Student: The target is a carrier domain-containing protein from Actinomycetes.

Target sequence: MADVDTSATRQGPQGLDGLAAALAQAWHGVLGSLPGDDSDFYEAGGTSIDAARIASQAAEFAPDVEDLDVALMTALLDEARFGDVRRLGLESIDRARGGSA

Starting nanobody sequence: EVQLVESGGGVVQPGGSLRLSCAASGFTVEDADLYWYRQAAGIERELIASIFDGDLTLYVDSVKGRFTISRDNSENTMYLQMNSLRAEDTGLYYCAADPDPYVPRRRDGLYWGQGTLVTVSS

Structure prediction before any mutation:
């Protein structure tokens, strides 16, 4: 068990584990494969409607964040790489929450 | 050759409505992913609406309930119906398409129109 005082922020970016898990679960549910950071959306057989489905499901992780679904869908279509999609999603959450990174 | 031509922009008062059209050639809108982007002065172009196979749509929150993306397969044209317009909706509106969404699309893979200007002012 890690040091838990103010440690949620210290053990890693707040929200990284949660968004990463939600995105991976949605990706797996839609595409049928478990992603790693280097997994490519198109190599995994992803279509544009798959991107919309993954993004909509994963955005439920942070329903208070405006436009997270559109940001994730755009990242899947444009960046394709799971690690980049996760990073851009975290940046969108950080912006929406007033830079509370 | 793929071409997209927007029309329908203009000057409108706050609370007014406009319908933008995007006529497509070189591909069938029925089979494509279709998008509207908006660019305000000094800001990056932003996606505001999308429509996919099976008529799945996504909108940014700032236009939800006010804007509707649609397509007419018989006219090979997509539309953006814009209601309850606000001053912050002012900008250049671009239609964009991925004519074959099963071919990998990377950065710069979309086809774009040249834009139509919408000005919302009192």

Tutor: Every structure and binding outcome here is predicted rather than measured.

Student: What happens in the first step, with Y102R and R105Y in the binder's CDR3 loop, numbering sequentially along each chain?

Tutor: Predicted binding is reduced. In the starting design, Tyr102 rests on target Thr47, while Arg105 lies against target Leu77 and forms a salt bridge with Asp78. The variant cannot be placed reliably, and neither mutation can be blamed alone.

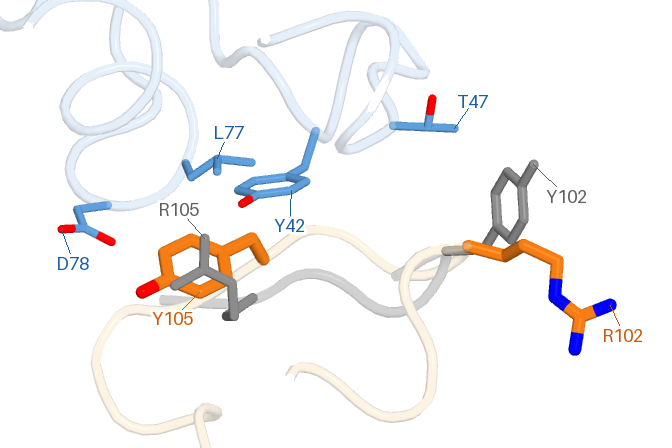
Y102R and R105Y overlaid on the earlier pose near target Tyr42, Thr47, Leu77 and Asp78, with old side chains gray, new ones orange and target residues blue. In every panel, a dashed line is a polar contact in that particular model; the text follows the consensus of the predictions, so the two can differ.

Student: And R105G by itself?

Tutor: It is expected to hurt. Glycine has no side chain to cover target Leu77 or pair with Asp78, which may be why no dependable binding arrangement emerges.

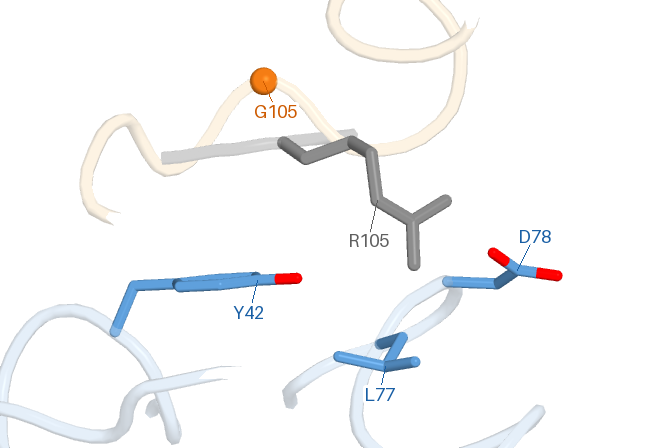
R105G overlaid on the earlier pose, with target Tyr42, Leu77 and Asp78.

Student: What about S50M in CDR2 together with R105Y?

Tutor: The predicted effect is negative. Binder Ser50 only grazes target Met73, and the variant's placement is too uncertain to show what methionine does. Losing Arg105 is common to these steps and a plausible cause. The start remains the running best.

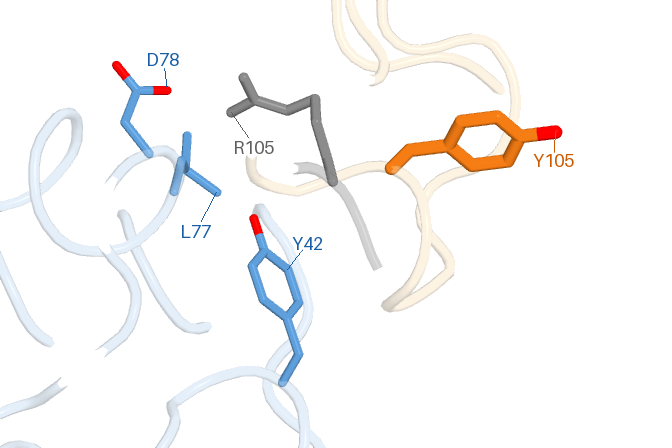
R105Y overlaid on the earlier pose, beside target Tyr42, Leu77 and Asp78.

Student: How does L56Y in CDR2 fare?

Tutor: Predicted binding is improved. Like leucine, tyrosine lies against Ile49 and Ala52 on a target helix, but it also hydrogen-bonds to target Ser56. The gain probably comes from adding a polar contact while keeping the nonpolar ones. L56Y joins the running best.

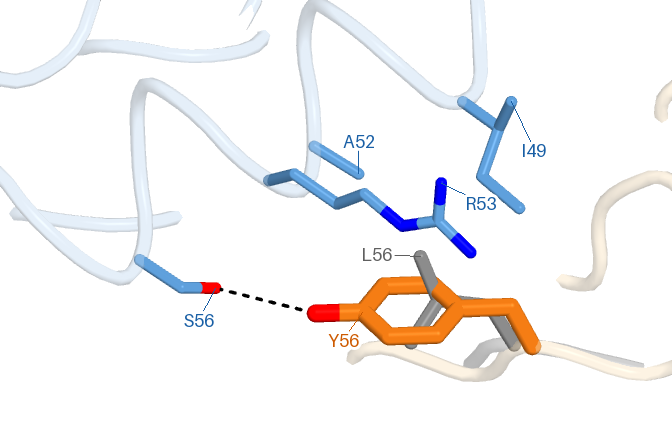
L56Y with target Ile49, Ala52, Arg53 and Ser56.

Student: What does the nearby L58R do?

Tutor: Its predicted effect is negative. In the running best, Leu58 touches target Asp69, Val70 and Met73, whereas arginine keeps only Met73. It makes no salt bridge with Asp69, so a charged side chain seems poorly suited to this largely nonpolar patch. Leu58 stays.

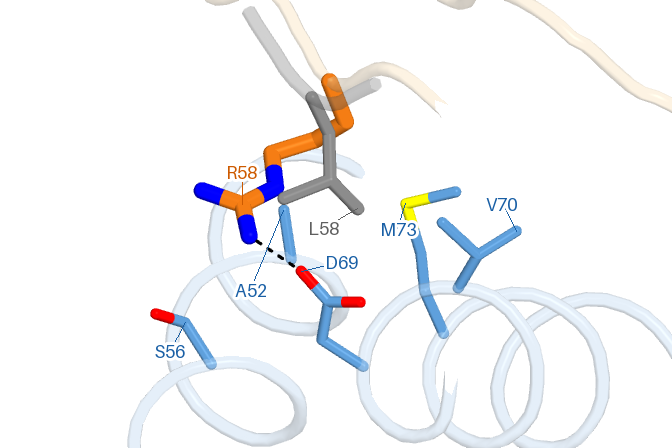
L58R with target Ala52, Ser56, Asp69, Val70 and Met73.

Student: Back in CDR3, what about P104M?

Tutor: Predicted binding is essentially unchanged. Pro104 leans on target Tyr42, while methionine finds no lasting partner. Neighbors appear to compensate: binder Arg106 takes over Tyr42, and as Arg105 leaves target Leu77 and Asp78, binder Arg107 pairs with that aspartate. The mutation is not kept.

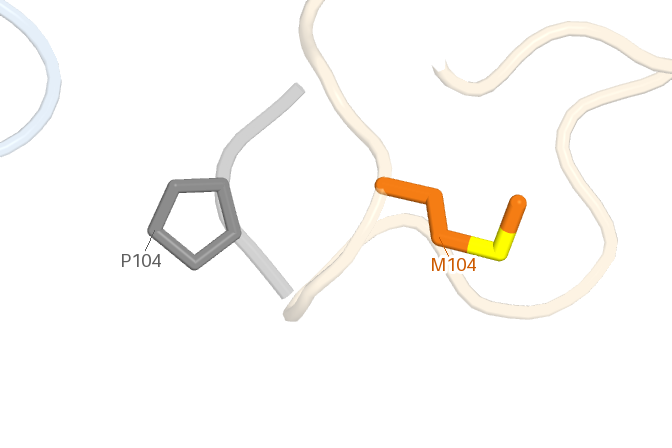
P104M, with the old binder overlaid on the new pose.

Student: And P101G?

Tutor: Predicted binding is greatly improved. Pro101 hardly reaches target Ser48, but Gly101 hydrogen-bonds to it through the main chain, including a backbone-to-backbone bond. Glycine has the amide hydrogen that proline lacks and allows more backbone angles, which likely lets the loop settle closer.

Binder Pro104 shifts from target Tyr42 to Gly45 and Thr47, and binder Phe52 gains target Ile49. The binder's Tyr102 and Arg105 give up their packing against target Thr47 and Leu77, respectively. The running best now carries L56Y and P101G.

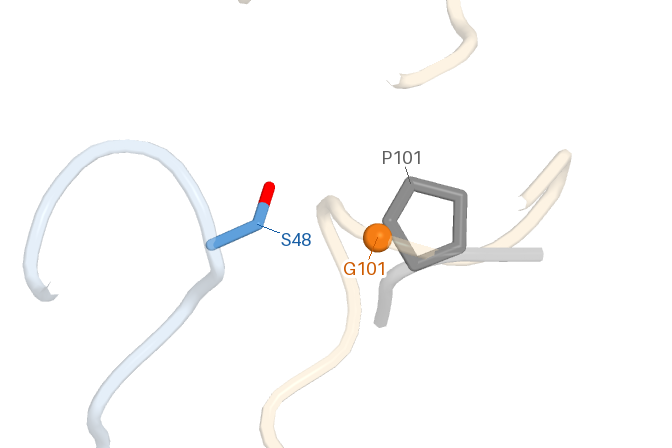
P101G with target Ser48.

Student: What if G101P is combined with P104F?

Tutor: The predicted effect is strongly negative. The bonds from Gly101 to target Ser48 vanish, as does the fit of Pro104 against target Gly45 and Thr47, and neither replacement holds a contact. Binder Arg106 also moves from target Asp40 to Leu77 and a salt bridge with Asp78. Reversing the previous gain probably contributes, though this step cannot separate the mutations.

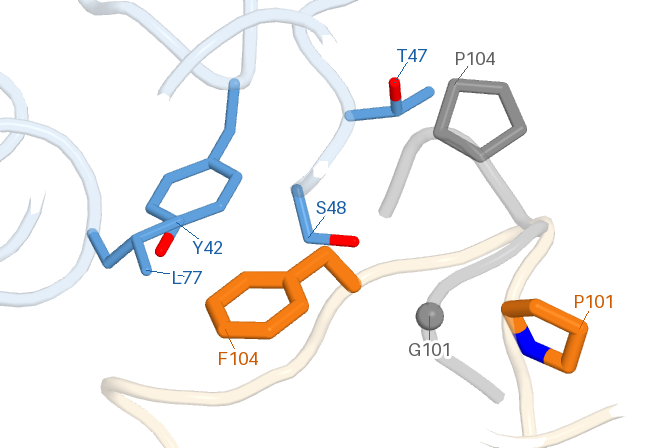
G101P and P104F, old binder overlaid on the new pose, with target Tyr42, Thr47, Ser48 and Leu77.

Student: How does R105G behave now that Gly101 is present?

Tutor: It is again expected to hurt. Here Arg105 only brushes target Tyr42, and glycine gains a main-chain hydrogen bond with target Gly46. However, binder Arg106 loses target Asp40 and Tyr42, and binder Pro104 loses target Gly45. Binder Arg107 picks up Tyr42 and the Asp78 backbone on the target, apparently too little to compensate.

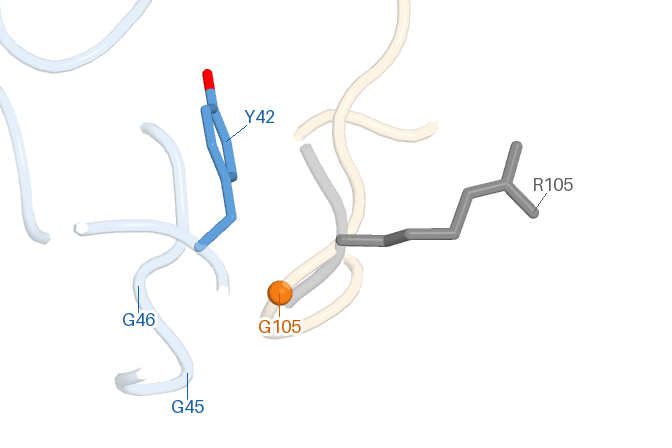
R105G, old binder overlaid on the new pose, with target Tyr42, Gly45 and Gly46.

Student: What about R105Y with R106K?

Tutor: Predicted binding is sharply reduced. Arg106 forms a salt bridge with target Asp40, lies on Tyr42 and hydrogen-bonds to the backbone of Asp78 and Glu79. Lysine keeps the charge but none of these contacts, and Tyr105 has no stable partner. Binder Pro104 and Arg107 lose packing too, suggesting that the pair unsettles the wider loop.

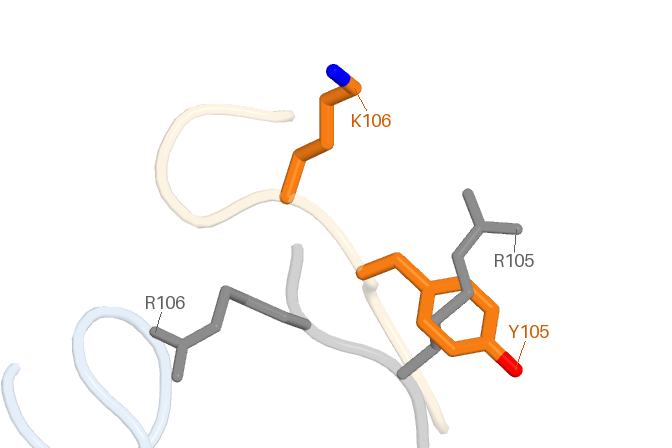
R105Y and R106K, with the old binder overlaid on the new pose.

Student: And P104F alone?

Tutor: It is expected to hurt badly. Proline's fit against target Gly45 and Thr47 gives way to a backbone hydrogen bond to target Tyr42. Binder Gly101 loses its bonds to target Ser48, and binder Arg106 its salt bridge with target Asp40. Since methionine is tolerated before P101G, Pro104 may matter chiefly for supporting the loop shape that Gly101 allows.

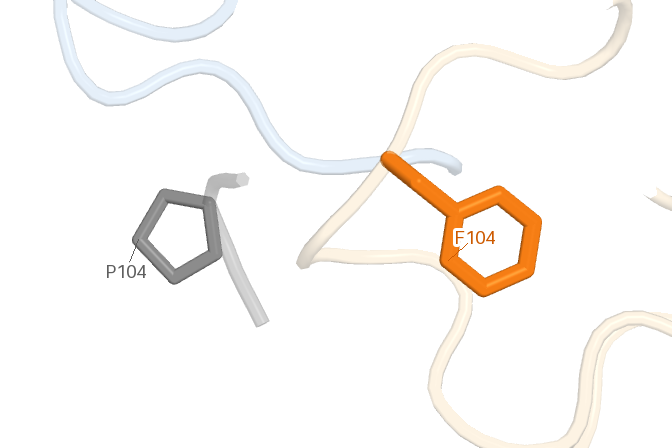
P104F, with the old binder overlaid on the new pose.

Student: What does R106F do?

Tutor: It leaves predicted binding about unchanged. Phenylalanine gives up arginine's polar bonds and instead sits against target Thr74, Leu77 and Asp78, while binder Pro104 and Arg107 take up target Tyr42. The new packing seems to offset the losses, which include part of the bonding between binder Gly101 and target Ser48. The running best still has just L56Y and P101G.

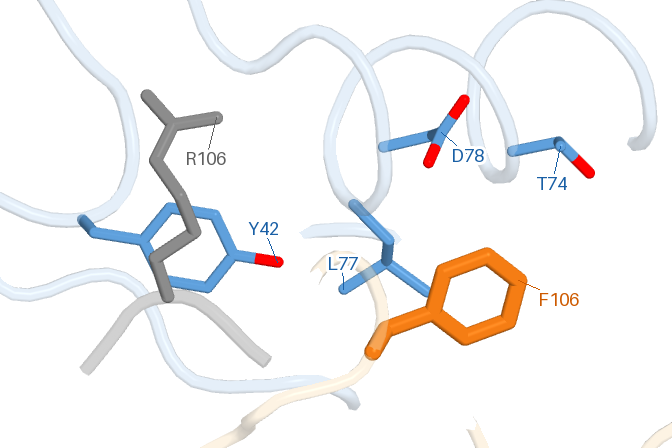
R106F, old binder overlaid on the new pose, with target Tyr42, Thr74, Leu77 and Asp78.

Student: What about R105G together with D108R?

Tutor: The predicted effect is positive. Asp108 has no consistent partner, whereas Arg108 forms a salt bridge with target Asp78, lies along Leu77 and makes a backbone hydrogen bond to Tyr42. Gly105 again bonds with target Gly46, and its neighbors make the same trades as before.

Because R105G alone is unfavorable on this background, D108R appears to make the difference, plausibly by swapping a negative charge for a positive one near an acidic surface. Whether it needs Gly105 is untested. Both mutations enter the running best.

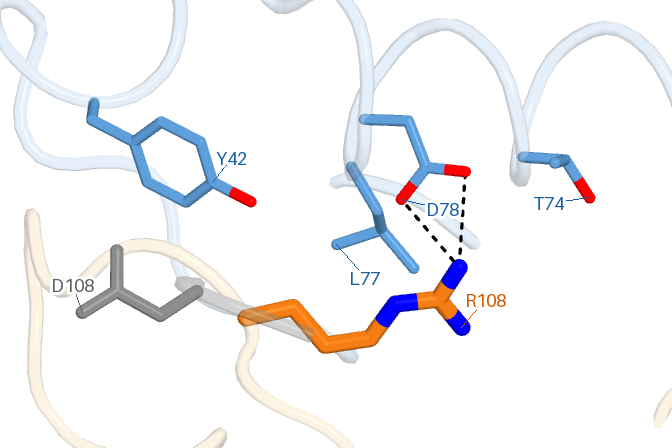
D108R, old binder overlaid on the new pose, with target Tyr42, Thr74, Leu77 and Asp78.

Student: How do Y35I in CDR1 and Y56H fare together?

Tutor: Predicted binding is greatly reduced. Tyr56 covers target Ile49, Ala52 and Arg53 and bonds to Ser56, while binder Tyr35 only skims target Leu77. Histidine may be too short to replace Tyr56, or Tyr35 may support the binder's own loops. With no trustworthy model of the variant complex, the cause stays open.

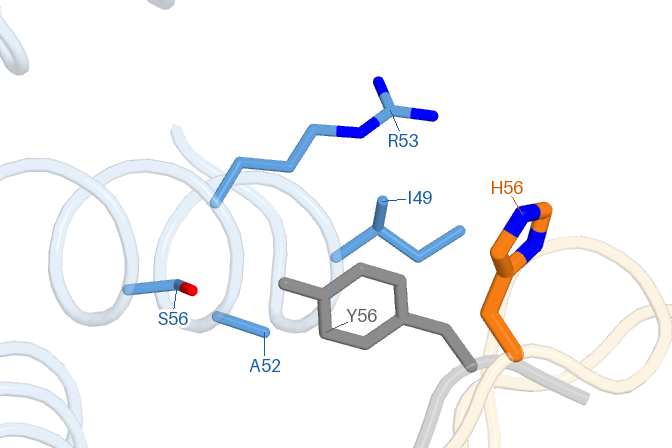
Y56H with target Ile49, Ala52, Arg53 and Ser56.

Student: And Y102F with G105L?

Tutor: This pair has a large negative predicted effect. Position 102 is marginal to the interface with either ring. Leu105 reaches target Leu77 but forfeits glycine's bond with target Gly46. Binder Gly101 and Arg108 also lose their backbone bonds to target Ser48 and Tyr42, respectively. Leucine may distort the loop, though its effect is not isolated.

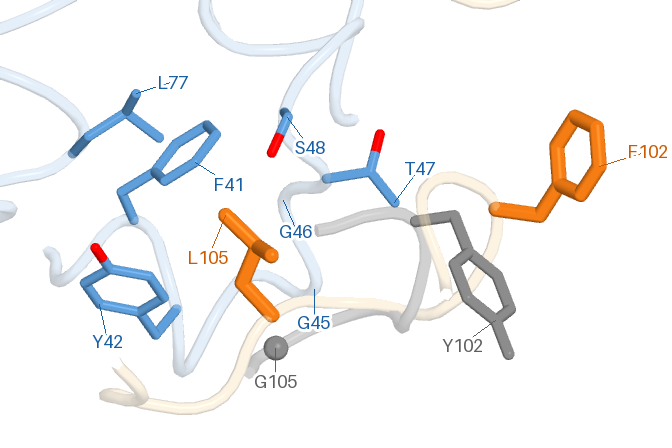
Y102F and G105L with target Phe41, Tyr42, Gly45, Gly46, Thr47, Ser48 and Leu77.

Student: What happens with F52L in CDR2?

Tutor: Predicted binding is roughly unchanged. Leucine keeps phenylalanine's contacts with target Ser48 and Ile49 but not Ala52 or Met73. Binder Tyr56 loses its bond to target Ser56 and binder Leu58 leaves target Ala52, while binder Asp53 gains target Ile49. The contacts do not explain why this costs so little. Phe52 stays.

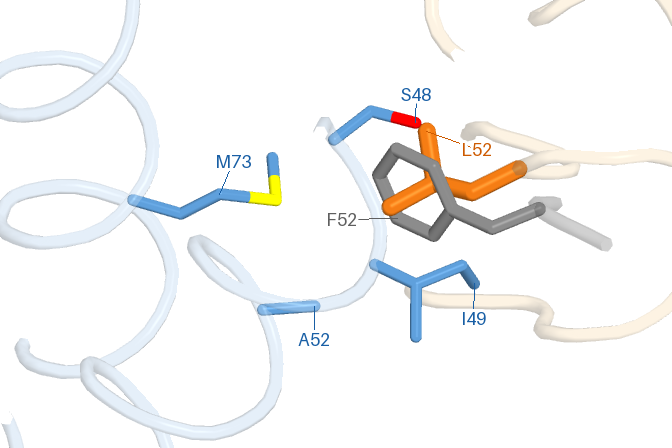
F52L with target Ser48, Ile49, Ala52 and Met73.

Student: Which design is best overall?

Tutor: The one carrying L56Y, P101G, R105G and D108R. Its predicted binding is greatly improved over the start, and its interface is modelled with confidence.

Its sequence: EVQLVESGGGVVQPGGSLRLSCAASGFTVEDADLYWYRQAAGIERELIASIFDGDYTLYVDSVKGRFTISRDNSENTMYLQMNSLRAEDTGLYYCAADPDGYVPGRRRGLYWGQGTLVTVSS

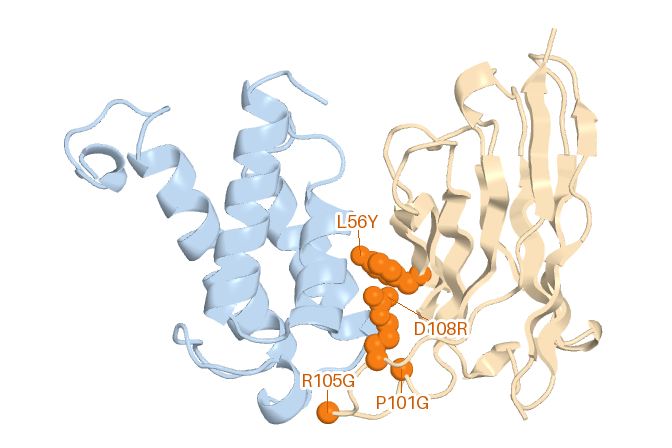
The whole final complex, with the target pale blue, the binder pale orange and the side chains that differ from the start as orange spheres.

Student: So what does this target want from a binder?

Tutor: The predictions favor a CDR3 whose backbone can reach the target: Gly101 bonding to target Ser48, supported by Pro104 on target Thr47. They favor arginine at binder position 108, facing target Leu77 and Asp78. Binder Gly105 bonds with target Gly46, but comes out ahead only alongside Arg108.

In CDR2, they favor nonpolar surfaces against target Ile49, Ala52 and Met73: phenylalanine or leucine at 52, leucine at 58, and tyrosine at 56, which also reaches target Ser56. Binder Asp33 bonds to target Ser48, and framework Leu47, Val60 and Asp61 meet the target around Asp67 and Val70, but no step tests these.

The predictions argue against arginine at 58, proline at 101, phenylalanine at 104, and glycine at 105 on its own. Tyrosine or leucine at 105 also looks unfavorable, though only ever in paired mutations. Judge each CDR3 mutation by the whole loop, since a new contact at one position can come with losses among its neighbors.